# Fitting an antibody to the heme-degrading monooxygenase HmoA

An arginine projects from a helix of HmoA, a heme-degrading monooxygenase from Bacteroidota, amid phenylalanines and charged side chains. Both chains of the starting antibody Fv meet it.

Target sequence: MKMITLWCMLLFGSSSLPEKYVVEIIRYKVPADQQKDFEAAYAEGGKSLKASPYCLHYEVIHGIEEPEKYIVRIHWTSKEDHEKLFRQSAAFRSFFKEVRPFFDNIEEMKHYDQTSISWTK

Starting design: VH: QVQLQQSGPRLVRPSQTLSLTCAISGDSISNPRLRISWIRQSPSRGLEWLGRTYYLSEWKNDYAVSVKSRITVNPDTSRNQFTLQLNSVTPEDTALYYCARFTWRYSAFDIWGQGTLVTVSS VL: QSALTQPASVSGSPGQSITISCTGTSSDGGELIGVSWYQQHPDKAPKVLLYEVNKRASGVSSRFSGSKSGNTASLTISGLQAEDQADYHCSSFEDIDTNVFGGGTKLTVL

Predicted starting complex, target first:
Amino acid sequence: MKMITLWCMLLFGSSSLPEKYVVEIIRYKVPADQQKDFEAAYAEGGKSLKASPYCLHYEVIHGIEEPEKYIVRIHWTSKEDHEKLFRQSAAFRSFFKEVRPFFDNIEEMKHYDQTSISWTK
Amino acid sequence: QVQLQQSGPRLVRPSQTLSLTCAISGDSISNPRLRISWIRQSPSRGLEWLGRTYYLSEWKNDYAVSVKSRITVNPDTSRNQFTLQLNSVTPEDTALYYCARFTWRYSAFDIWGQGTLVTVSS
Amino acid sequence: QSALTQPASVSGSPGQSITISCTGTSSDGGELIGVSWYQQHPDKAPKVLLYEVNKRASGVSSRFSGSKSGNTASLTISGLQAEDQADYHCSSFEDIDTNVFGGGTKLTVL
Repeated sequence: MKMITLWCMLLFGSSSLPEKYVVEIIRYKVPADQQKDFEAAYAEGGKSLKASPYCLHYEVIHGIEEPEKYIVRIHWTSKEDHEKLFRQSAAFRSFFKEVRPFFDNIEEMKHYDQTSISWTK
Repeated sequence: QVQLQQSGPRLVRPSQTLSLTCAISGDSISNPRLRISWIRQSPSRGLEWLGRTYYLSEWKNDYAVSVKSRITVNPDTSRNQFTLQLNSVTPEDTALYYCARFTWRYSAFDIWGQGTLVTVSS
Repeated sequence: QSALTQPASVSGSPGQSITISCTGTSSDGGELIGVSWYQQHPDKAPKVLLYEVNKRASGVSSRFSGSKSGNTASLTISGLQAEDQADYHCSSFEDIDTNVFGGGTKLTVL
């Protein structure tokens, strides 16, 4: 009885840690006549994000109710890795080169911690 | 149309604090699209970028390393202007000081103030 | 500050073409980012001519053109005119989001 309980505890302990990350949400307002160029810039800049060891995921989503709004969601290994290590990297210089023309369109940019509350079908 | 109006000439003694203003018309300084840089010009060193100030969820400043320990730029939303303060001035701070609008779309300074002449002498 | 190096002066005769160079110190990536050019007449504020290497600001003559190769950018003025006599400045980003300017070039039209 004691041996079975200990074994179950070890199994739960070893599998409970997903990769930790910090979520960055960047909110853009992009006029209709700039949206094709904006998406093209992030398609190219996304290659630089993908090449970075500090970026774990990115996606760009387009508003339905608010057609000029975009959200860029980026998963970073940490806020410090994003703001210090990524910013000093060649990947950042390539990303910056492609996407900086749209930085005037940023309305909000913030970092969020994960919580334990999530589900995926 | 955005316009930048700067304060008049200054005569400042060494070790004192320089204070300059840049008033904006045609846009709000709280608009995230409006980014103001300070740039100074002297005959011996040409144009020198000193820093930029903008609002994105909070007030943010980026300062040039050469002046970072001495410079502060403060927003005044009620007057829609920025005030540059440069502490502990020396004669090497004598220059024509500009404020200029920076946009990421151009990655350039597309609108300039008229300049404020600053003389630092004993 | 990593200076952008420009020639101190250049000269040309009316109708000629001249080129002004702007070279960064290539300590890291070598490539200049966000190159812009400014024209400054005596006692006037600088006025943007070109941005993003080769794009002309509104109202700027097609006689002004720009190019870049690695850490060197160039401003070319074709069909030189007397009113082109001015100081010319280049600017770019450093390795982070700070801006730097070149030392300036005085253009004399002979």

All structures and outcomes here come from computation, and no affinity has been measured. Antibody residues carry H: (heavy) or L: (light), while target residues have no prefix. Numbering runs sequentially along each chain.

## 1. L:Glu31Tyr

Problem: In CDR-L1, L:Glu31 makes a salt bridge with Lys97 and a backbone hydrogen bond to Arg93. How does tyrosine compare?

Solution: The prediction is about the same, and the starting design stays. Tyrosine holds no steady contact, but new packing of H:Arg33 against Asp104 and H:Leu56 against Glu108 may compensate.

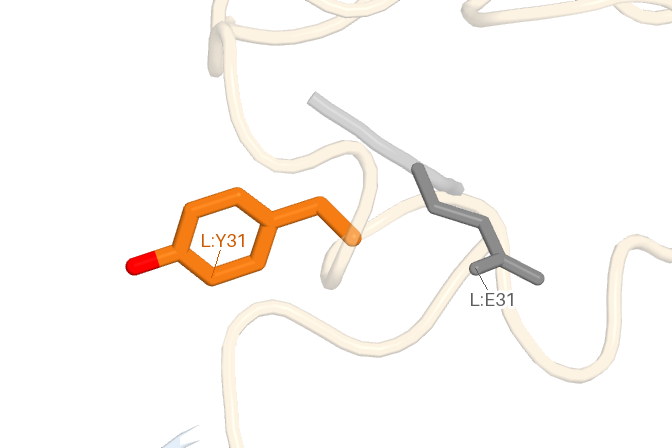
L:Glu31Tyr, with the old binder overlaid on the new pose, the old side chain gray and the new orange; target residues, blue elsewhere, are too distant to appear. Only one of the repeated predictions is pictured each time, with dashes for its possible hydrogen bonds; the text counts only contacts that most of the models share.

## 2. H:Arg105Leu

Problem: H:Arg105 in CDR-H3 hydrogen-bonds to Gln34 and, through its backbone, to Asp104. What does leucine do?

Solution: It makes little difference and is set aside. The Gln34 bond goes, apparently at little cost, while the backbone bond remains.

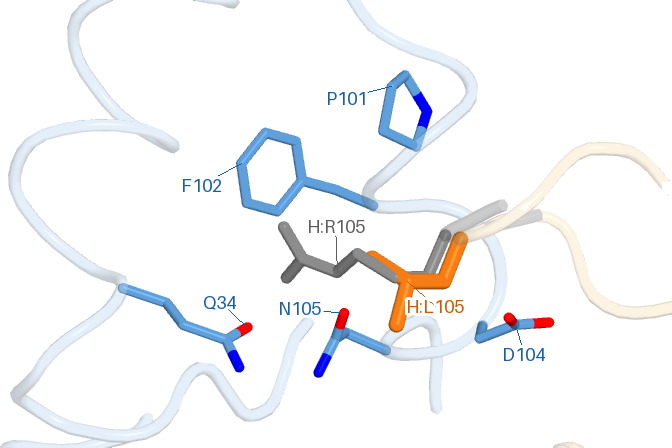
H:Arg105Leu beside Gln34, Pro101 and Asp104.

## 3. H:Ser107Arg

Problem: H:Ser107 in CDR-H3 hydrogen-bonds to Arg100. What happens with arginine here?

Solution: The predicted loss is large, so serine stays. The mutant cannot be placed reliably on the target, plausibly because a long, positive side chain crowds and repels Arg100.

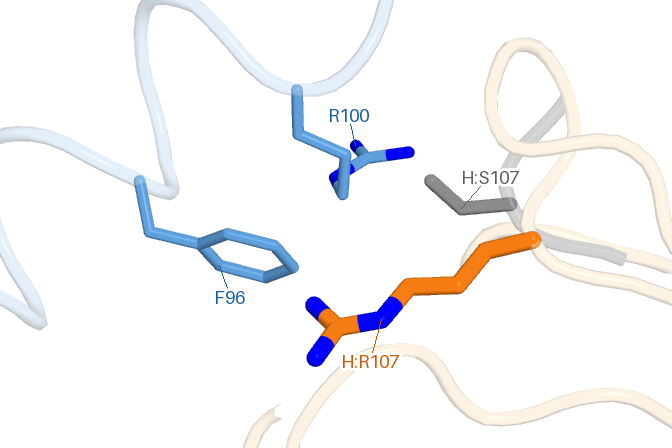
H:Ser107Arg with Phe96 and Arg100.

## 4. L:Asp97Asn

Problem: L:Asp97 in CDR-L3 forms a salt bridge with Arg87. What follows from removing its charge?

Solution: Essentially no change is predicted, and aspartate is retained. Asparagine has no lasting contact, suggesting that the bridge adds little here.

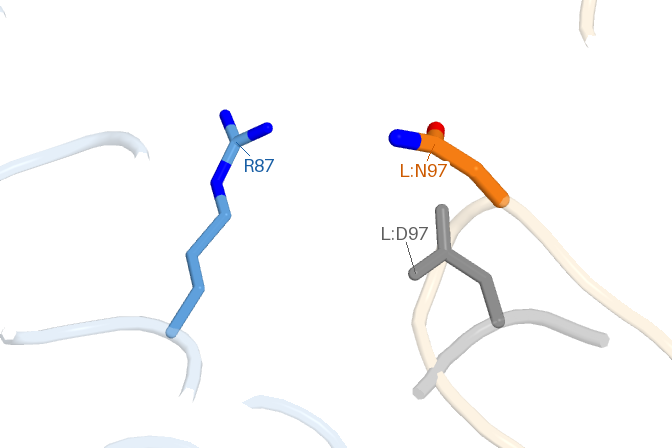
L:Asp97Asn near Arg87.

## 5. H:Arg33Leu

Problem: H:Arg33 in CDR-H1 only grazes Asp104. How does leucine fare?

Solution: The mutant comes out level and is not kept. Leucine rests against Asp104, but a nonpolar group probably gains little beside a carboxylate.

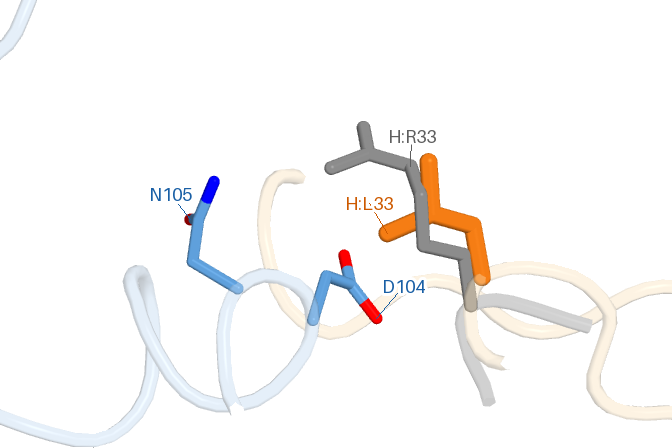
H:Arg33Leu with Asp104 and Asn105.

## 6. L:Ile96Ser

Problem: L:Ile96 in CDR-L3 just brushes Arg87. What does a small, polar replacement do?

Solution: It brings a predicted gain, giving a new best design so far. Serine only skims Phe92 and Phe96, but neighbouring L:Asp97 now lies against Phe96. Less bulk may let the loop settle closer to the helix.

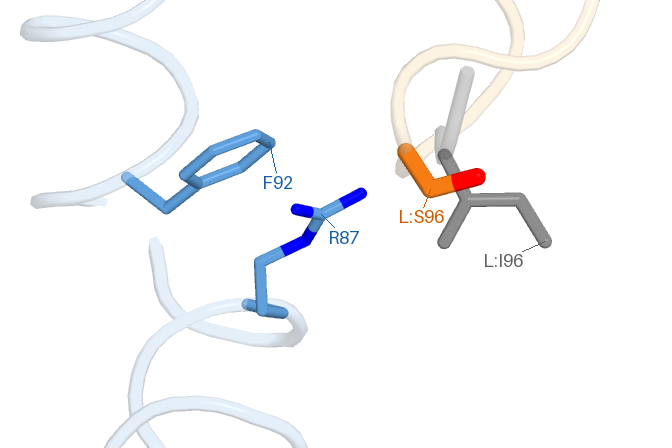
L:Ile96Ser beside Arg87 and Phe92.

## 7. L:Glu31Leu

Problem: L:Glu31 still pairs with Lys97 and bonds through its backbone to Arg93. What if it becomes leucine?

Solution: The calculation disfavors it, and glutamate stays. Leucine trades those bonds for packing against Arg93. L:Ser96 gains a hydrogen bond to Arg87 and packing with Phe92 and Phe96, but L:Glu94 loses its backbone bond to Arg93 and L:Asp97 leaves Phe96. Since tyrosine is tolerated in the starting design, these CDR-L3 shifts may matter more than the missing charge.

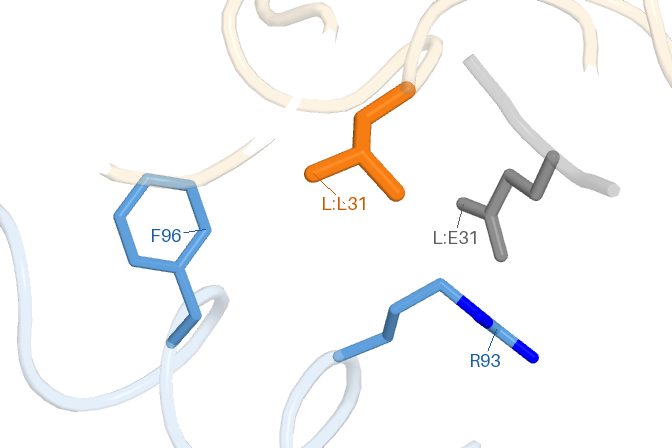
L:Glu31Leu with Arg93 and Phe96, the old binder overlaid on the new pose.

## 8. H:Ser57Glu

Problem: H:Ser57 in CDR-H2 scarcely reaches Glu107 and Glu108 on a target strand. How does glutamate compare?

Solution: It is favored by the calculation and carried forward. Glutamate lies along Glu108 and Lys110, forms a salt bridge with Lys110 and hydrogen-bonds to the Met109 backbone. What its longer reach gains seems to outweigh repulsion from nearby Glu108.

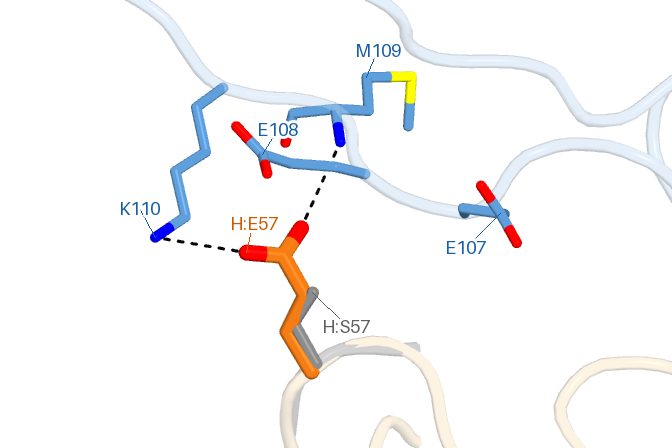
H:Ser57Glu with Glu107, Glu108, Met109 and Lys110.

## 9. L:Ile33Tyr

Problem: L:Ile33 in CDR-L1 nestles among Arg93, Phe96, Lys97 and Arg100. What does an aromatic ring do there?

Solution: The result is a predicted loss, so isoleucine remains. Tyrosine keeps only Arg93 and Phe96, suggesting that a compact, branched side chain fits this helix face better.

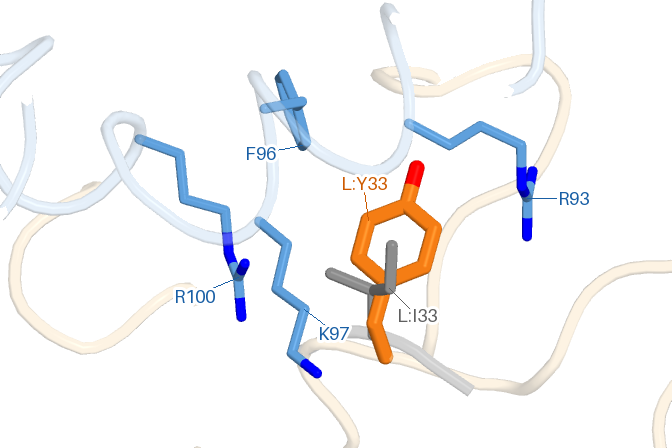
L:Ile33Tyr among Arg93, Phe96, Lys97 and Arg100.

## 10. H:Trp104Leu

Problem: H:Trp104 in CDR-H3 sits against Phe96, Arg100, Phe103 and Asp104, with a backbone hydrogen bond to Asp104. How does leucine fare?

Solution: It is strongly disfavored and dropped. Leucine reaches only Phe96 and Phe103. Elsewhere, H:Leu56 leaves Glu107 and L:Ile33 leaves Phe96, although L:Asp97 picks up Phe92. The broad indole ring probably helps seat the whole interface.

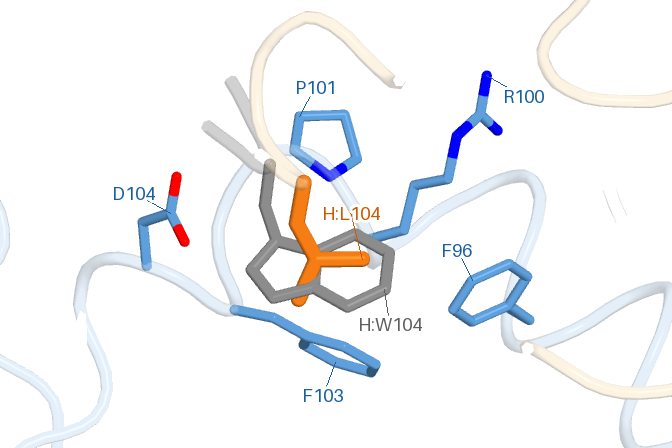
H:Trp104Leu with Phe96, Arg100, Phe103 and Asp104.

## 11. H:Arg105Ile

Problem: In the best design so far, H:Arg105 makes just its backbone bond to Asp104. What does branched isoleucine change?

Solution: The prediction hardly moves, and arginine stays. The backbone now bonds to that of Pro101, apparently an even trade.

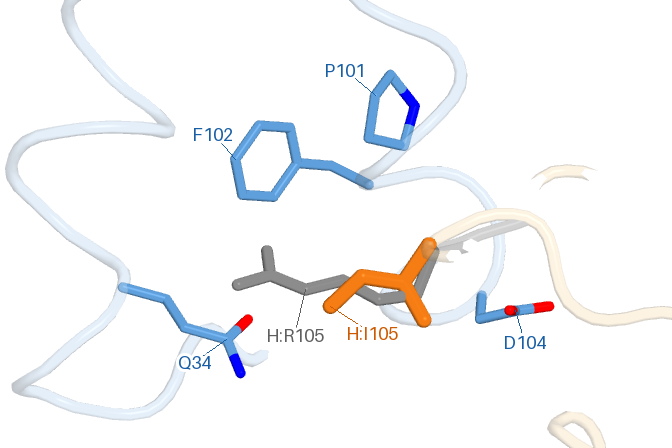
H:Arg105Ile near Gln34, Pro101 and Asp104.

## 12. H:Arg105Phe

Problem: What if H:Arg105, with its backbone bond to Asp104, becomes phenylalanine?

Solution: Neither gain nor loss emerges, so the replacement is not adopted. The bond persists, suggesting that this position works mainly through its backbone.

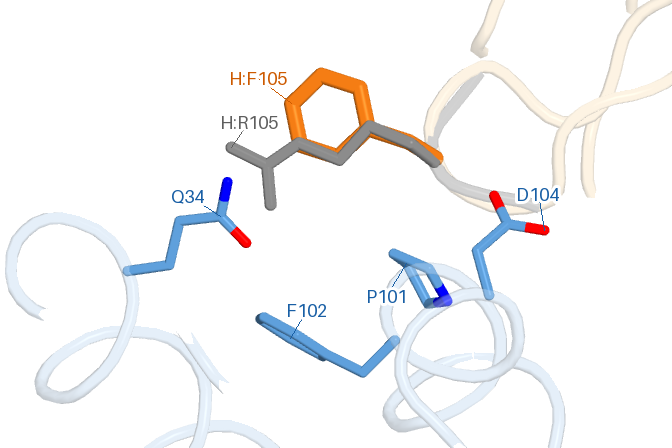
H:Arg105Phe near Gln34, Phe102 and Asp104.

## 13. H:Trp104Ile

Problem: H:Trp104 spans Phe96, Arg100, Phe103 and Asp104. How does isoleucine compare?

Solution: A large predicted loss keeps tryptophan in place. No dependable binding arrangement is found. As with leucine, hydrophobicity seems insufficient without the ring's size and shape.

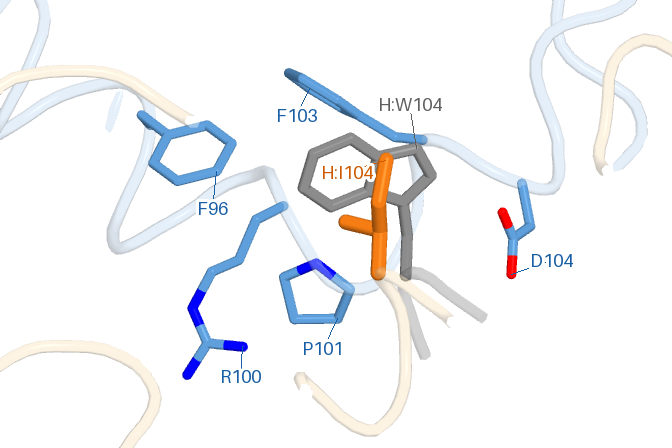
H:Trp104Ile with Phe96, Arg100, Phe103 and Asp104.

## 14. H:Ala108Arg

Problem: H:Ala108 in CDR-H3 has no stable contact with the target. What does arginine do here?

Solution: The calculation favors this mutant, which becomes the best design so far. Arginine makes no steady contact either. H:Arg35 gains a hydrogen bond to the Phe103 backbone, while L:Phe93 loses its packing against Arg100. The effect may be indirect; the contacts do not clearly explain it.

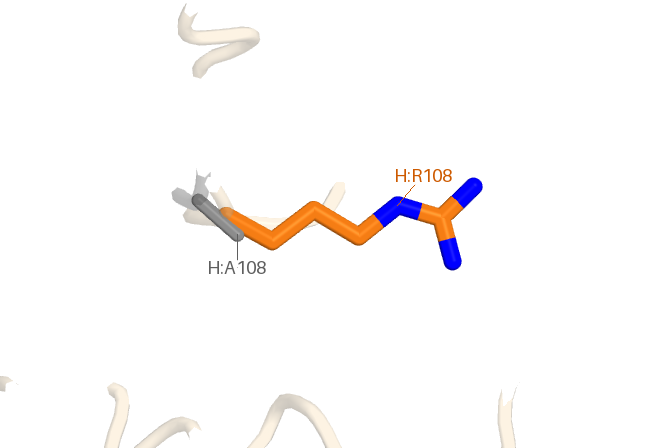
H:Ala108Arg, with no target residue near enough to draw.

## 15. L:Ile33Tyr

Problem: With H:Arg108 present, L:Ile33 still touches Arg93, Phe96, Lys97 and Arg100. How does tyrosine fare in this setting?

Solution: Again it is disfavored and discarded. This time it keeps Phe96 and Lys97. Both tyrosine mutants lose the Arg100 contact at this position, consistent with a poorer fit.

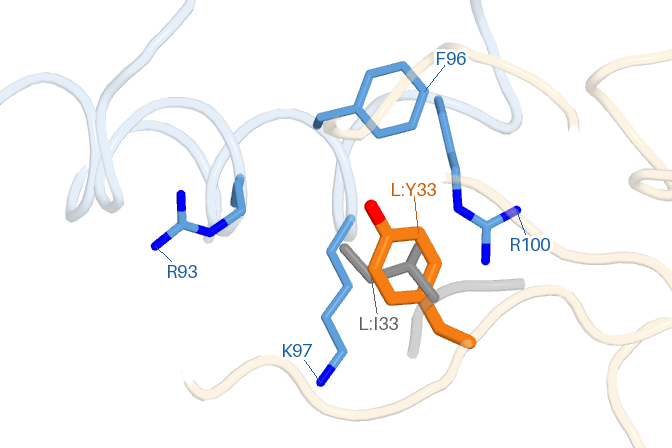
L:Ile33Tyr beside Arg93, Phe96, Lys97 and Arg100.

## 16. H:Leu56Val

Problem: H:Leu56 in CDR-H2 leans on Ile106 and Glu107. What does shortening it do?

Solution: The outcome is roughly unchanged, and leucine stays. Valine touches Glu107 and Glu108, and L:Glu31 loses its backbone bond to Arg93. The strand appears to accept either aliphatic side chain.

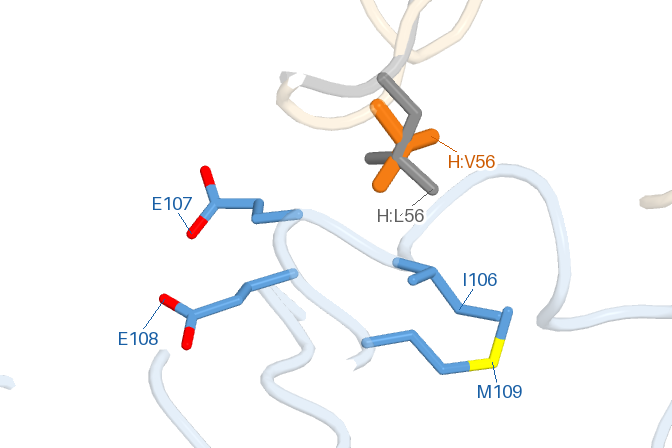
H:Leu56Val with Ile106, Glu107, Glu108 and Met109.

## What this target wants from a binder

The best design overall combines L:Ile96Ser, H:Ser57Glu and H:Ala108Arg, for a large predicted gain over the start.

Final design: VH: QVQLQQSGPRLVRPSQTLSLTCAISGDSISNPRLRISWIRQSPSRGLEWLGRTYYLEEWKNDYAVSVKSRITVNPDTSRNQFTLQLNSVTPEDTALYYCARFTWRYSRFDIWGQGTLVTVSS VL: QSALTQPASVSGSPGQSITISCTGTSSDGGELIGVSWYQQHPDKAPKVLLYEVNKRASGVSSRFSGSKSGNTASLTISGLQAEDQADYHCSSFEDSDTNVFGGGTKLTVL

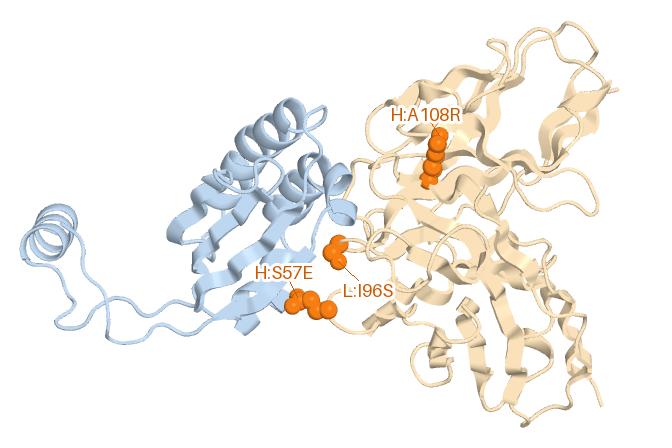
The final complex, with the target pale blue, the binder pale orange and side chains that differ from the start as orange spheres.

The predictions favor a binder centred on the target's Phe96 and Arg100. H:Trp104 supplies a broad aromatic surface, L:Ile33 a compact hydrophobic one, and L:Phe93 further packing against Phe96. Small, polar H:Ser107 hydrogen-bonds to Arg100, while acidic L:Glu52 pairs with its charge.

Around this core, the calculation favors glutamate at H:57 reaching Met109 and Lys110, a small serine at L:96 beside Phe92, and arginine at H:108 for unclear reasons. H:105 tolerates varied side chains, and the replacements tried at H:33, H:56 and L:97 make little predicted difference.

The predictions argue against smaller aliphatic residues at H:104 and arginine at H:107 most strongly, and also against tyrosine at L:33 and leucine at L:31.